The target was a polymerase nucleotidyl transferase domain-containing protein from Alphaproteobacteria.

Target sequence: MEGPLREKGITSLALFGSVVRGDARPDSDIDVLVDVDPKARFSLVDLVSVQNLLEERIGRKVDVVTRQGIEPTIRDRVFNEAESVF

Starting minibinder: MDEELRERIAEFEEVEEKWIERYKRQFRKYFRYYEEDDDDEDKERLKRWVLRMFTEMLREALIELGFPPEIYRFLIRRGRRRFFRAMRRLR

Structure prediction before any mutation:
Amino acid sequence: MEGPLREKGITSLALFGSVVRGDARPDSDIDVLVDVDPKARFSLVDLVSVQNLLEERIGRKVDVVTRQGIEPTIRDRVFNEAESVF
Amino acid sequence: MDEELRERIAEFEEVEEKWIERYKRQFRKYFRYYEEDDDDEDKERLKRWVLRMFTEMLREALIELGFPPEIYRFLIRRGRRRFFRAMRRLR
């Protein structure tokens, strides 16, 4: 899993939201925060591709966001609760 | 606008609908990070942010899919209207 994601320019991956807080329902989306190599050409379309890859592997809906995709005033709260996968 | 382009636009609408629904869910999730009291200013700020992200997604998708630049304004305006309509019930 990590290798294919790194090939797309992803340098780190973390979980946040309800799955980290322990109140996720079985059908809850999995919230994923990724960091991307600043030299990589990583578009929002690429973000969707990563999301589809993860959904296929996990079998549940996944929401993938970058730091820039989080509204600025809540970023610290998201970052503080996030739990690294790699 | 020729028939091939019309068909591509119709196909794009399905992708657009999926993105609208995803950004609606994202709005609800992110709003939970604010304080317990609903603040109209915070809610409107978040709606503007989500609309901006949706608009950027539309633009990137139009470029990636090779749509002619002369119709970007039309497609983005239409997409934003559909997004506003979908967000209306979140007030």
């Amino acid at each position: 899993m990590e290798g294919p994601l790194r090939e797309k320019g992803i340098t780190s991956l973390a979980l946040f939201g309800s799955v980290v807080r322990g109140d996720a329902r079985p059908d809850s989306d999995i919230d994923v925060l990724v960091d991307v190599d600043p030299k990589a050409r990583f578009s929002l379309v690429d973000l969707v591709s990563v999301q589809n890859l993860l959904e296929e592997r996990i079998g549940r809906k996944v929401d993938v966001v970058t730091r820039q995709g989080i509204e600025p005033t809540i970023r610290d709260r998201v970052f503080n609760e996030a739990e690294s996968v790699f | 606008m020729d028939e091939e382009l019309r068909e591509r636009i119709a196909e794009f609408e399905e992708v657009e609908e999926k993105w609208i629904e995803r950004y609606k869910r994202q709005f609800r999730k992110y709003f939970r990070y604010y304080e317990e009291d609903d603040d109209d200013e915070d809610k409107e700020r978040l709606k503007r942010w989500v609309l901006r992200m949706f608009t950027e997604m539309l633009r990137e998708a139009l470029i990636e899919l090779g749509f002619p630049p002369e119709i970007y304004r039309f497609l983005i305006r239409r997409g934003r209207r559909r997004f506003f309509r979908a967000m209306r019930r979140l007030r």

Nothing was measured in the laboratory; every structure and every effect described here was computed.

## Mutant 1: Y33F/E60Q

The predicted affinity conferred by Y33F/E60Q trailed that of the incumbent, the best design so far, here the starting one. Binder Y33 had rested against target I74, R77 and V78 and hydrogen-bonded to E81, while binder E60 had bonded to the backbone of target L44. The mutations removed a hydroxyl and a charge, but the mutant could not be placed reliably, and either loss might have mattered.

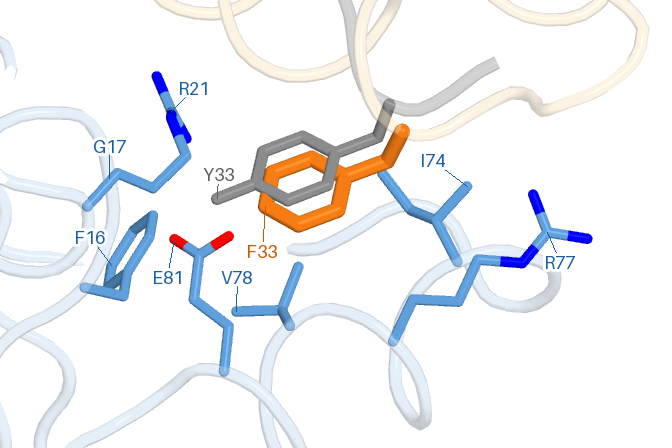
Y33F near target I74, R77, V78 and E81, with the old side chain gray, the new one orange and target residues blue. The close-ups each come from a single predicted structure, whose polar contacts are dashed; the text goes by what most predictions agree on, which may be fewer bonds.

## Mutant 2: R22E/E56M/E64D

Per the model, R22E/E56M/E64D probably left recognition of the target about intact. Charge reversal at binder position 22 gave up bonds to target Q51 and E55 and put an acid near target D63, while M56 and D64 made no lasting contact. A new salt bridge from binder R25 to target D63 may have compensated. The incumbent stayed.

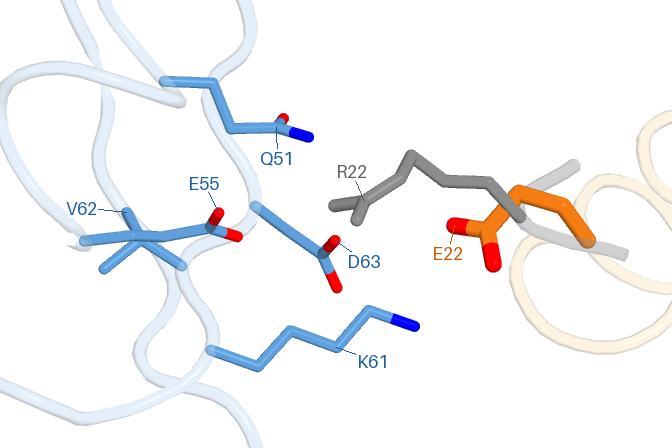
R22E with target Q51, E55 and D63.

## Mutant 3: Y30S/R45N/W49N

Carrying Y30S/R45N/W49N, the binder was predicted to be impaired in binding relative to the incumbent, and its pose was uncertain. Binder Y30 had covered target I70 and I74, R45 had met target E71, and W49 had lain along target G69 to P72. Smaller polar residues probably could not cover the same surface.

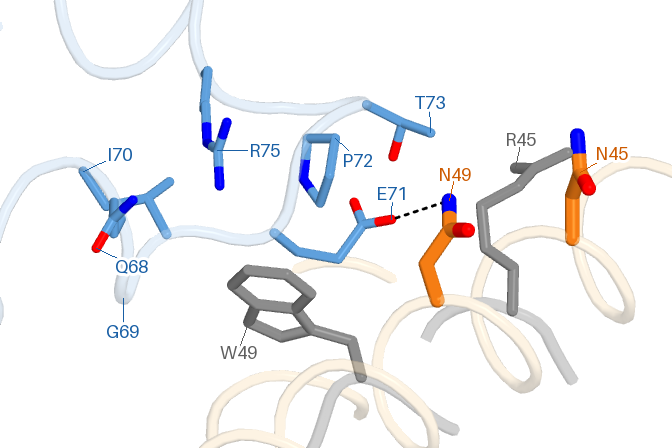
W49N and R45N beside target G69, I70, E71 and P72.

## Mutant 4: R25N/Y34W/R45N

In simulations of the complex, R25N/Y34W/R45N was predicted to bind far less favorably than the incumbent, without a dependable pose. Binder R25 had paired with target D29, and R45 had touched target E71; asparagine removed both positive charges. Tryptophan also lacked the hydroxyl with which binder Y34 could bond to target E71 and T73.

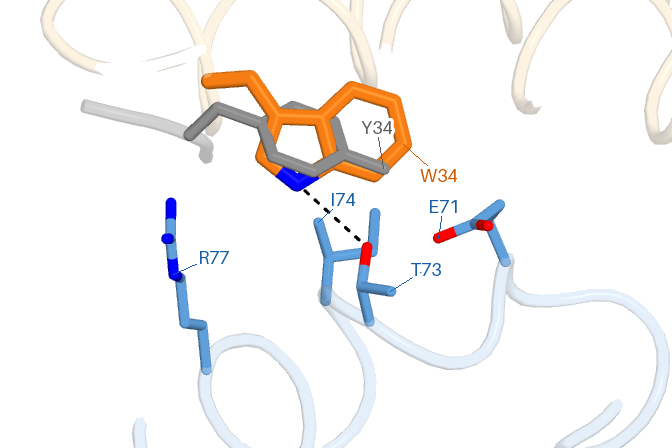
Y34W near target E71, T73 and I74.

## Mutant 5: Y33D/M53I

Introducing Y33D/M53I brought a steep decline in predicted binding and left the complex unresolved. Binder M53 had only grazed the target, making position 33 the likelier cause. Aspartate there removed the ring from target I74 and V78 and would have brought a negative charge toward target E81.

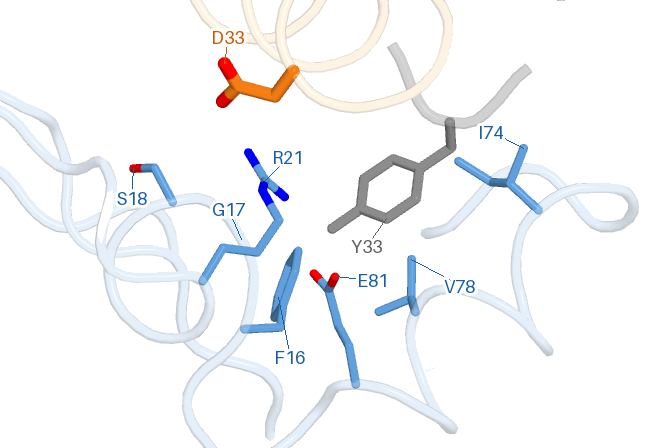
Y33D laid onto the earlier design's pose, near target I74, V78 and E81.

## Mutant 6: Y33W/W49L

The computed affinity conferred by Y33W/W49L fell far short of the incumbent's, and no trustworthy pose emerged. Tryptophan kept binder position 33 aromatic but changed its shape and lacked the hydroxyl for target E81. Leucine at 49 offered target G69 to P72 neither a flat ring nor a hydrogen-bond donor. The two effects could not be separated.

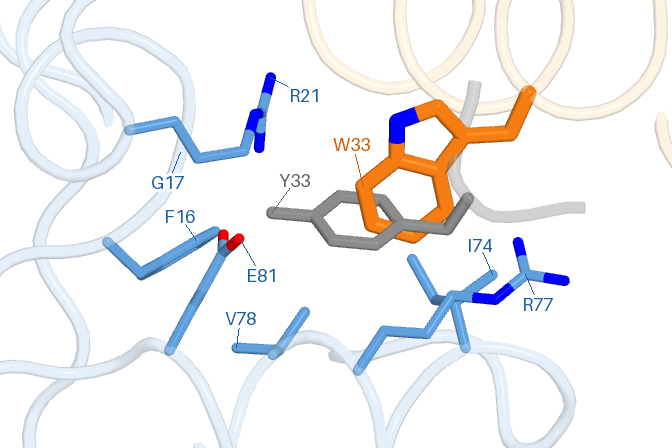
Y33W among target I74, R77, V78 and E81.

## Mutant 7: Q26H

Per the model, Q26H probably enhanced recognition of the target. Binder Q26 had merely brushed target V65 and G69, whereas histidine hydrogen-bonded to target D63, plausibly giving that carboxylate a well-placed donor. Other contacts shifted too: binder Y30 traded target I70 for F16, binder E35 paired with target R77, and binder W49 bonded to the backbone of target G69. This mutant became the incumbent.

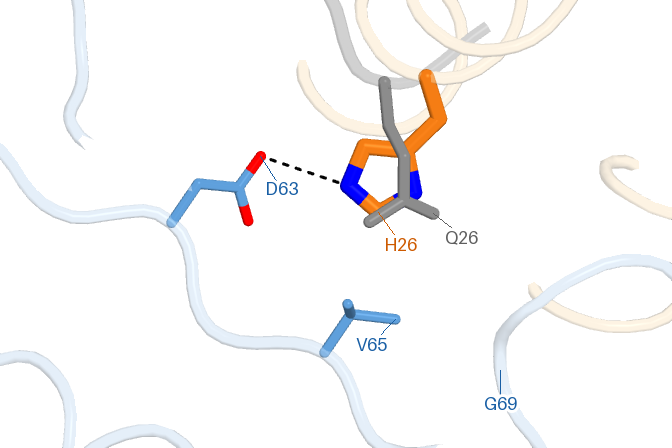
Q26H with target D63, V65 and G69.

## Mutant 8: W49H/M57L

Carrying W49H/M57L, the binder was expected to bind much more weakly than the incumbent. Histidine offered a smaller ring where binder W49 had covered target G69 to P72, and leucine put a branched side chain where binder M57 had met target L44. With no credible pose, the contacts could not apportion the loss.

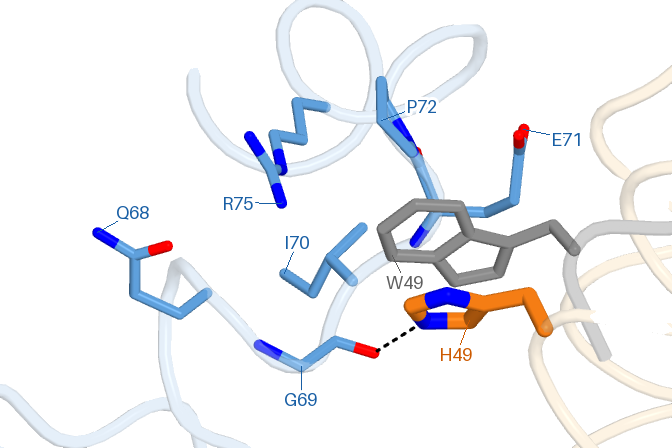
W49H beside target G69, I70, E71 and P72.

## Mutant 9: M57L

In simulations, the M57L mutant was predicted to bind less favorably than the incumbent. Binder L57 kept the contact with target L44 and added V45 and V48, so the contacts did not explain the decline. The drop was milder than with W49H/M57L, suggesting that W49H had added to the cost in that setting.

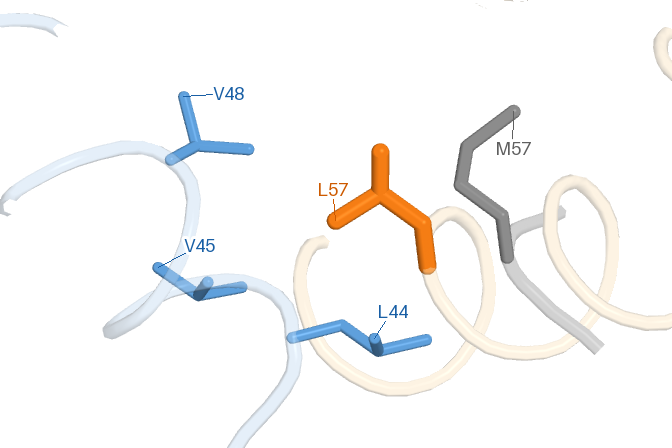
M57L against target L44, V45 and V48.

## Mutant 10: Y30V/E35R/M53A

Introducing Y30V/E35R/M53A sharply reduced predicted binding and left the binder's placement in doubt. Valine probably lacked the reach of binder Y30 toward target F16 and I74. E35R replaced a salt-bridge partner of target R77 with a like charge, while M53A shortened a side chain that had only skimmed target Q68 and G69.

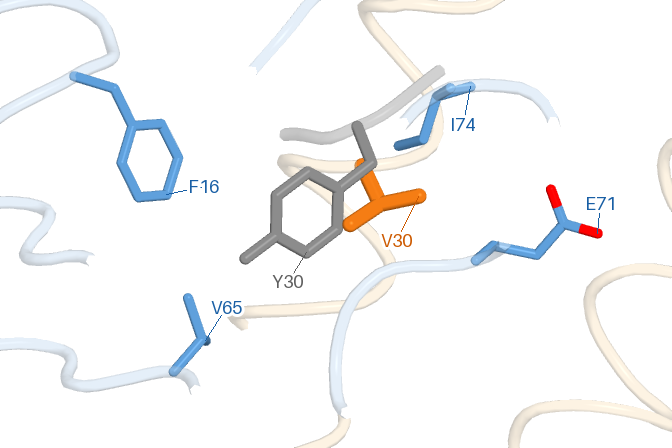
Y30V near target F16 and I74.

## Mutant 11: R22L/Y33N/M57K

The modelled affinity conferred by R22L/Y33N/M57K lagged far behind the incumbent's, with no reliable pose. In the incumbent, binder R22 had paired with target D63 and bonded to the target's V64 backbone, which leucine's side chain could not do. Y33N removed the ring from target I74 and V78, and M57K introduced a charge beside the nonpolar target L44.

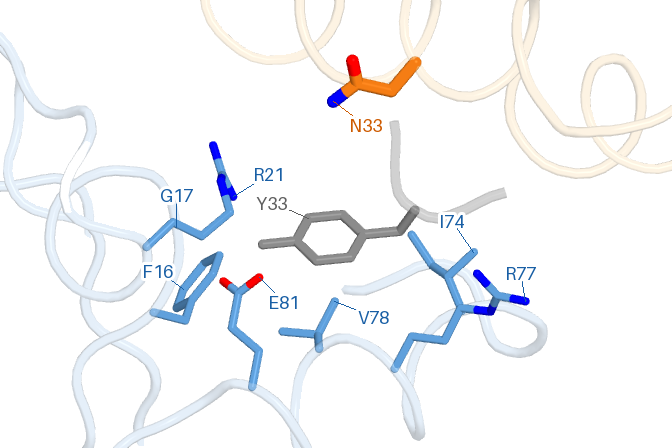
Y33N laid onto the earlier design's pose, near target R21, I74, V78 and E81.

## Mutant 12: R22Y/Y33F/M53I

Per the model, R22Y/Y33F/M53I probably impaired recognition severely, and the geometry was uncertain. Binder position 22 lost its charge for target D63, and position 33 lost the hydroxyl suited to its hydrogen bonds with target R21 and E81. Keeping a ring at 33 did not suffice in this combination.

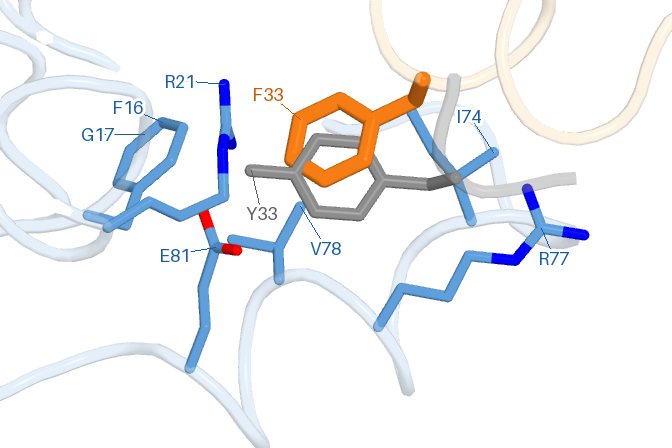
Y33F among target R21, I74, V78 and E81.

## Mutant 13: Y34L/R45G/L46I

Carrying Y34L/R45G/L46I, the binder was greatly impaired in predicted binding and could not be positioned with assurance. Binder Y34 had hydrogen-bonded to target E71, R45 had leaned on it, and L46 had lightly touched it. The mutant removed both a donor and a positive charge from around this acid, and glycine may also have loosened the binder's second helix.

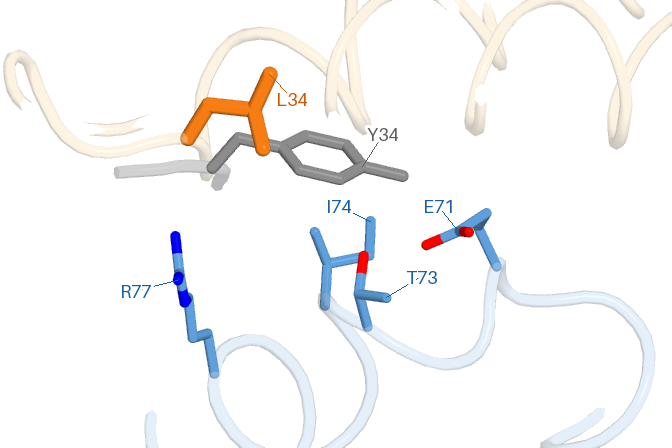
Y34L near target E71 and I74.

## Mutant 14: H26N/E35P/W49H

In simulations, H26N/E35P/W49H was predicted to bind more favorably than the incumbent and replaced it. Binder N26 hydrogen-bonded to target D29 while staying against D63. Binder H49 bonded to the backbone of target Q68 and I70 and still met E71 and P72. P35 gave up the salt bridge to target R77, and binder V15 newly reached target L44, V45 and V48. No mutation could be credited alone, but the contrast with W49H/M57L suggested that histidine's value at 49 depended on the rest of the binder.

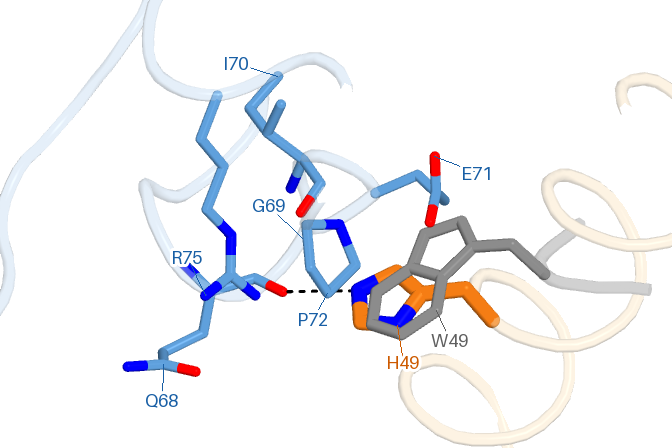
W49H alongside target Q68, I70, E71 and P72.

## Mutant 15: N26K/K29D/Y33F

Introducing N26K/K29D/Y33F caused a large decline in computed binding, with no convincing pose. Binder K29 had bonded to the backbone of target D29 and paired with target D31, so aspartate probably turned attraction into repulsion. The mutant also gave up the compact amide at binder position 26 and, again, the hydroxyl at 33.

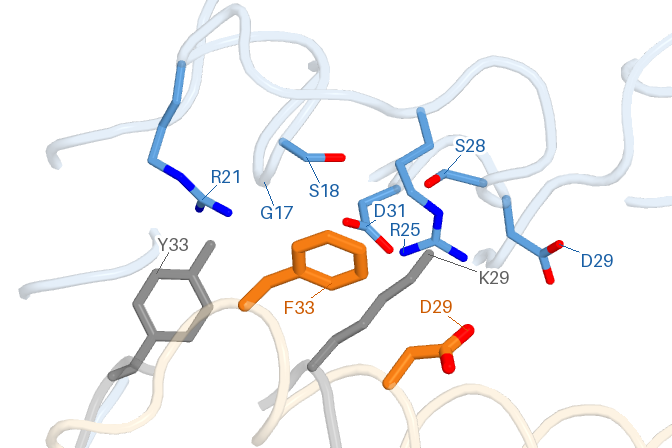
Y33F and K29D laid onto the earlier design's pose, with target R21, D29 and D31.

## Mutant 16: R25A/M57L

The predicted affinity conferred by R25A/M57L exceeded that of the incumbent, and both mutations were carried forward. Alanine at binder position 25 sacrificed a salt bridge to target D29 but removed a positive charge near target K61, which binder R22 now contacted. Binder L57 exchanged target L47 for F42, keeping S43, L44 and a backbone hydrogen bond to L44. Since M57L alone had been unfavorable earlier, the gain may have come from R25A or from the changed surroundings of position 57.

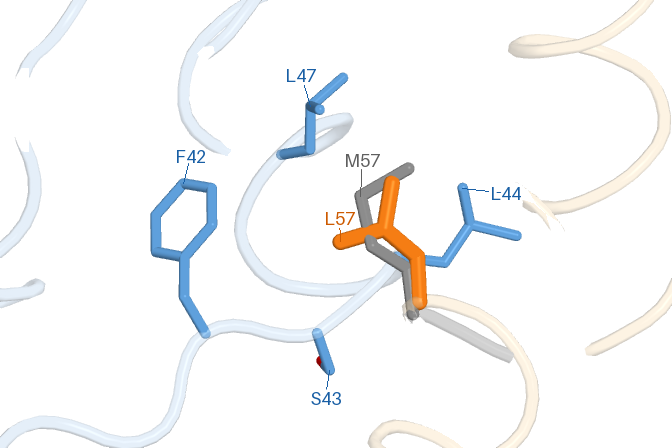
M57L with target F42, S43, L44 and L47.

## Mutant 17: L58A/E64K/F74G

Per the model, L58A/E64K/F74G probably strengthened recognition, and this mutant became the incumbent. Binder E64 had hydrogen-bonded to target S43 but sat near the like-charged target D46. Lysine formed a salt bridge with D46 and bonded to the backbone of target R41. Binder position 58 remained marginal and 74 had no stable target contact, so the charge reversal was the most direct explanation, although it was not tested alone.

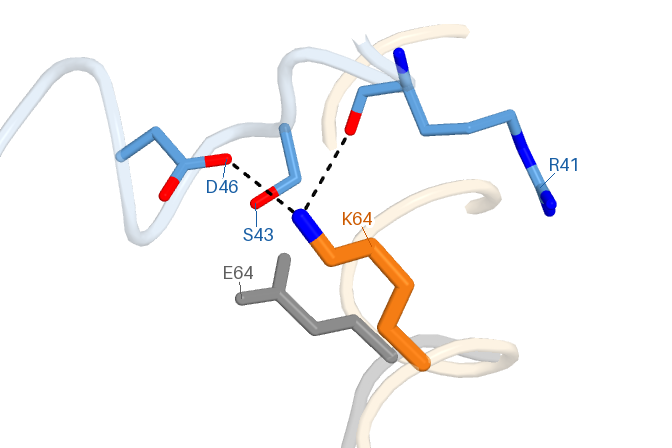
E64K with target R41, S43 and D46.

## Mutant 18: A61S

Carrying A61S, the binder was essentially unchanged in predicted binding, and the incumbent stayed. Binder A61 had only skirted the target, whereas serine hydrogen-bonded to target S43 and the backbone of L44 and V45. These bonds may simply have repaid the cost of taking polar groups out of water.

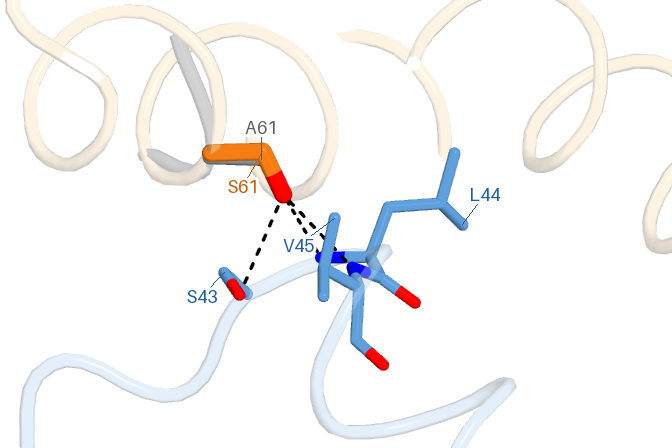
A61S beside target S43, L44 and V45.

## Mutant 19: Y33T/M53A/L57P

In simulations, Y33T/M53A/L57P was predicted to bind far less favorably than the incumbent. Binder T33 kept none of tyrosine's contacts with target I74, R77, V78 and E81, and A53 retained target G69 but lost Q68. Binder P57 lost target F42 and may have strained its own helix. Binder N26 also withdrew from target D29 and D63.

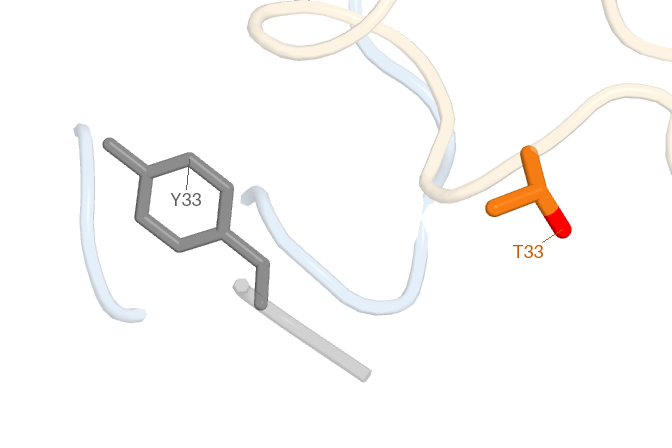
Y33T with the old binder laid onto the new pose, where no target residue was close enough to be drawn.

## What the predictions favored

The best design overall was mutant 17, which carried R25A/Q26N/E35P/W49H/M57L/L58A/E64K/F74G relative to the start. It was predicted to bind far better than the starting design, with a confidently modelled interface.

Final sequence: MDEELRERIAEFEEVEEKWIERYKANFRKYFRYYPEDDDDEDKERLKRHVLRMFTELAREALIKLGFPPEIYRGLIRRGRRRFFRAMRRLR

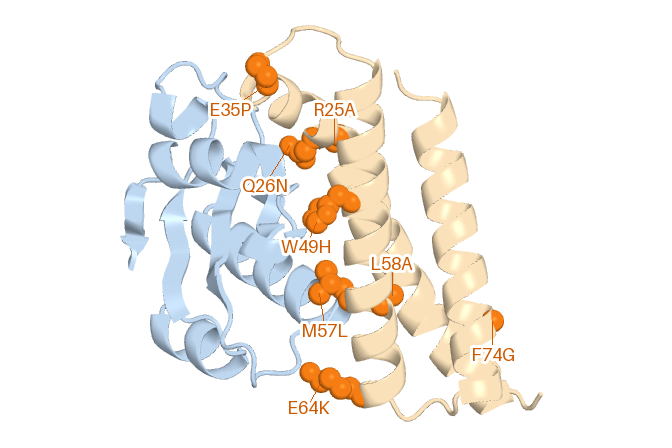
The whole final complex, with the target pale blue, the binder pale orange and side chains differing from the start as orange spheres.

The predictions favored tyrosines at binder positions 30, 33 and 34, around target I74. Y30 also covered target F16, while Y33 and Y34 bonded to target E81 and E71. Every mutant that replaced one of them fared worse, although each carried other mutations too.

The target's acids were best served by donors and positive charges: binder N26 at D29 and D63, K29 at D31, R22 at E55, R45 at E71 and K64 at D46. Position 26 had the cleanest evidence, since histidine there helped on its own. Binder position 49 suited a ring able to hydrogen-bond to the target backbone around Q68 to I70, and the nonpolar target patch of L44, V45 and V48 was covered by binder V15, W19, F54 and L57.

The predictions argued against small replacements for the tyrosines, acids facing the target's acids, and proline within the contacting stretch of the second helix. They also cautioned against trusting contacts alone: A61S added hydrogen bonds without benefit, and M57L widened its packing yet lowered predicted binding alone, before later appearing in an improved design.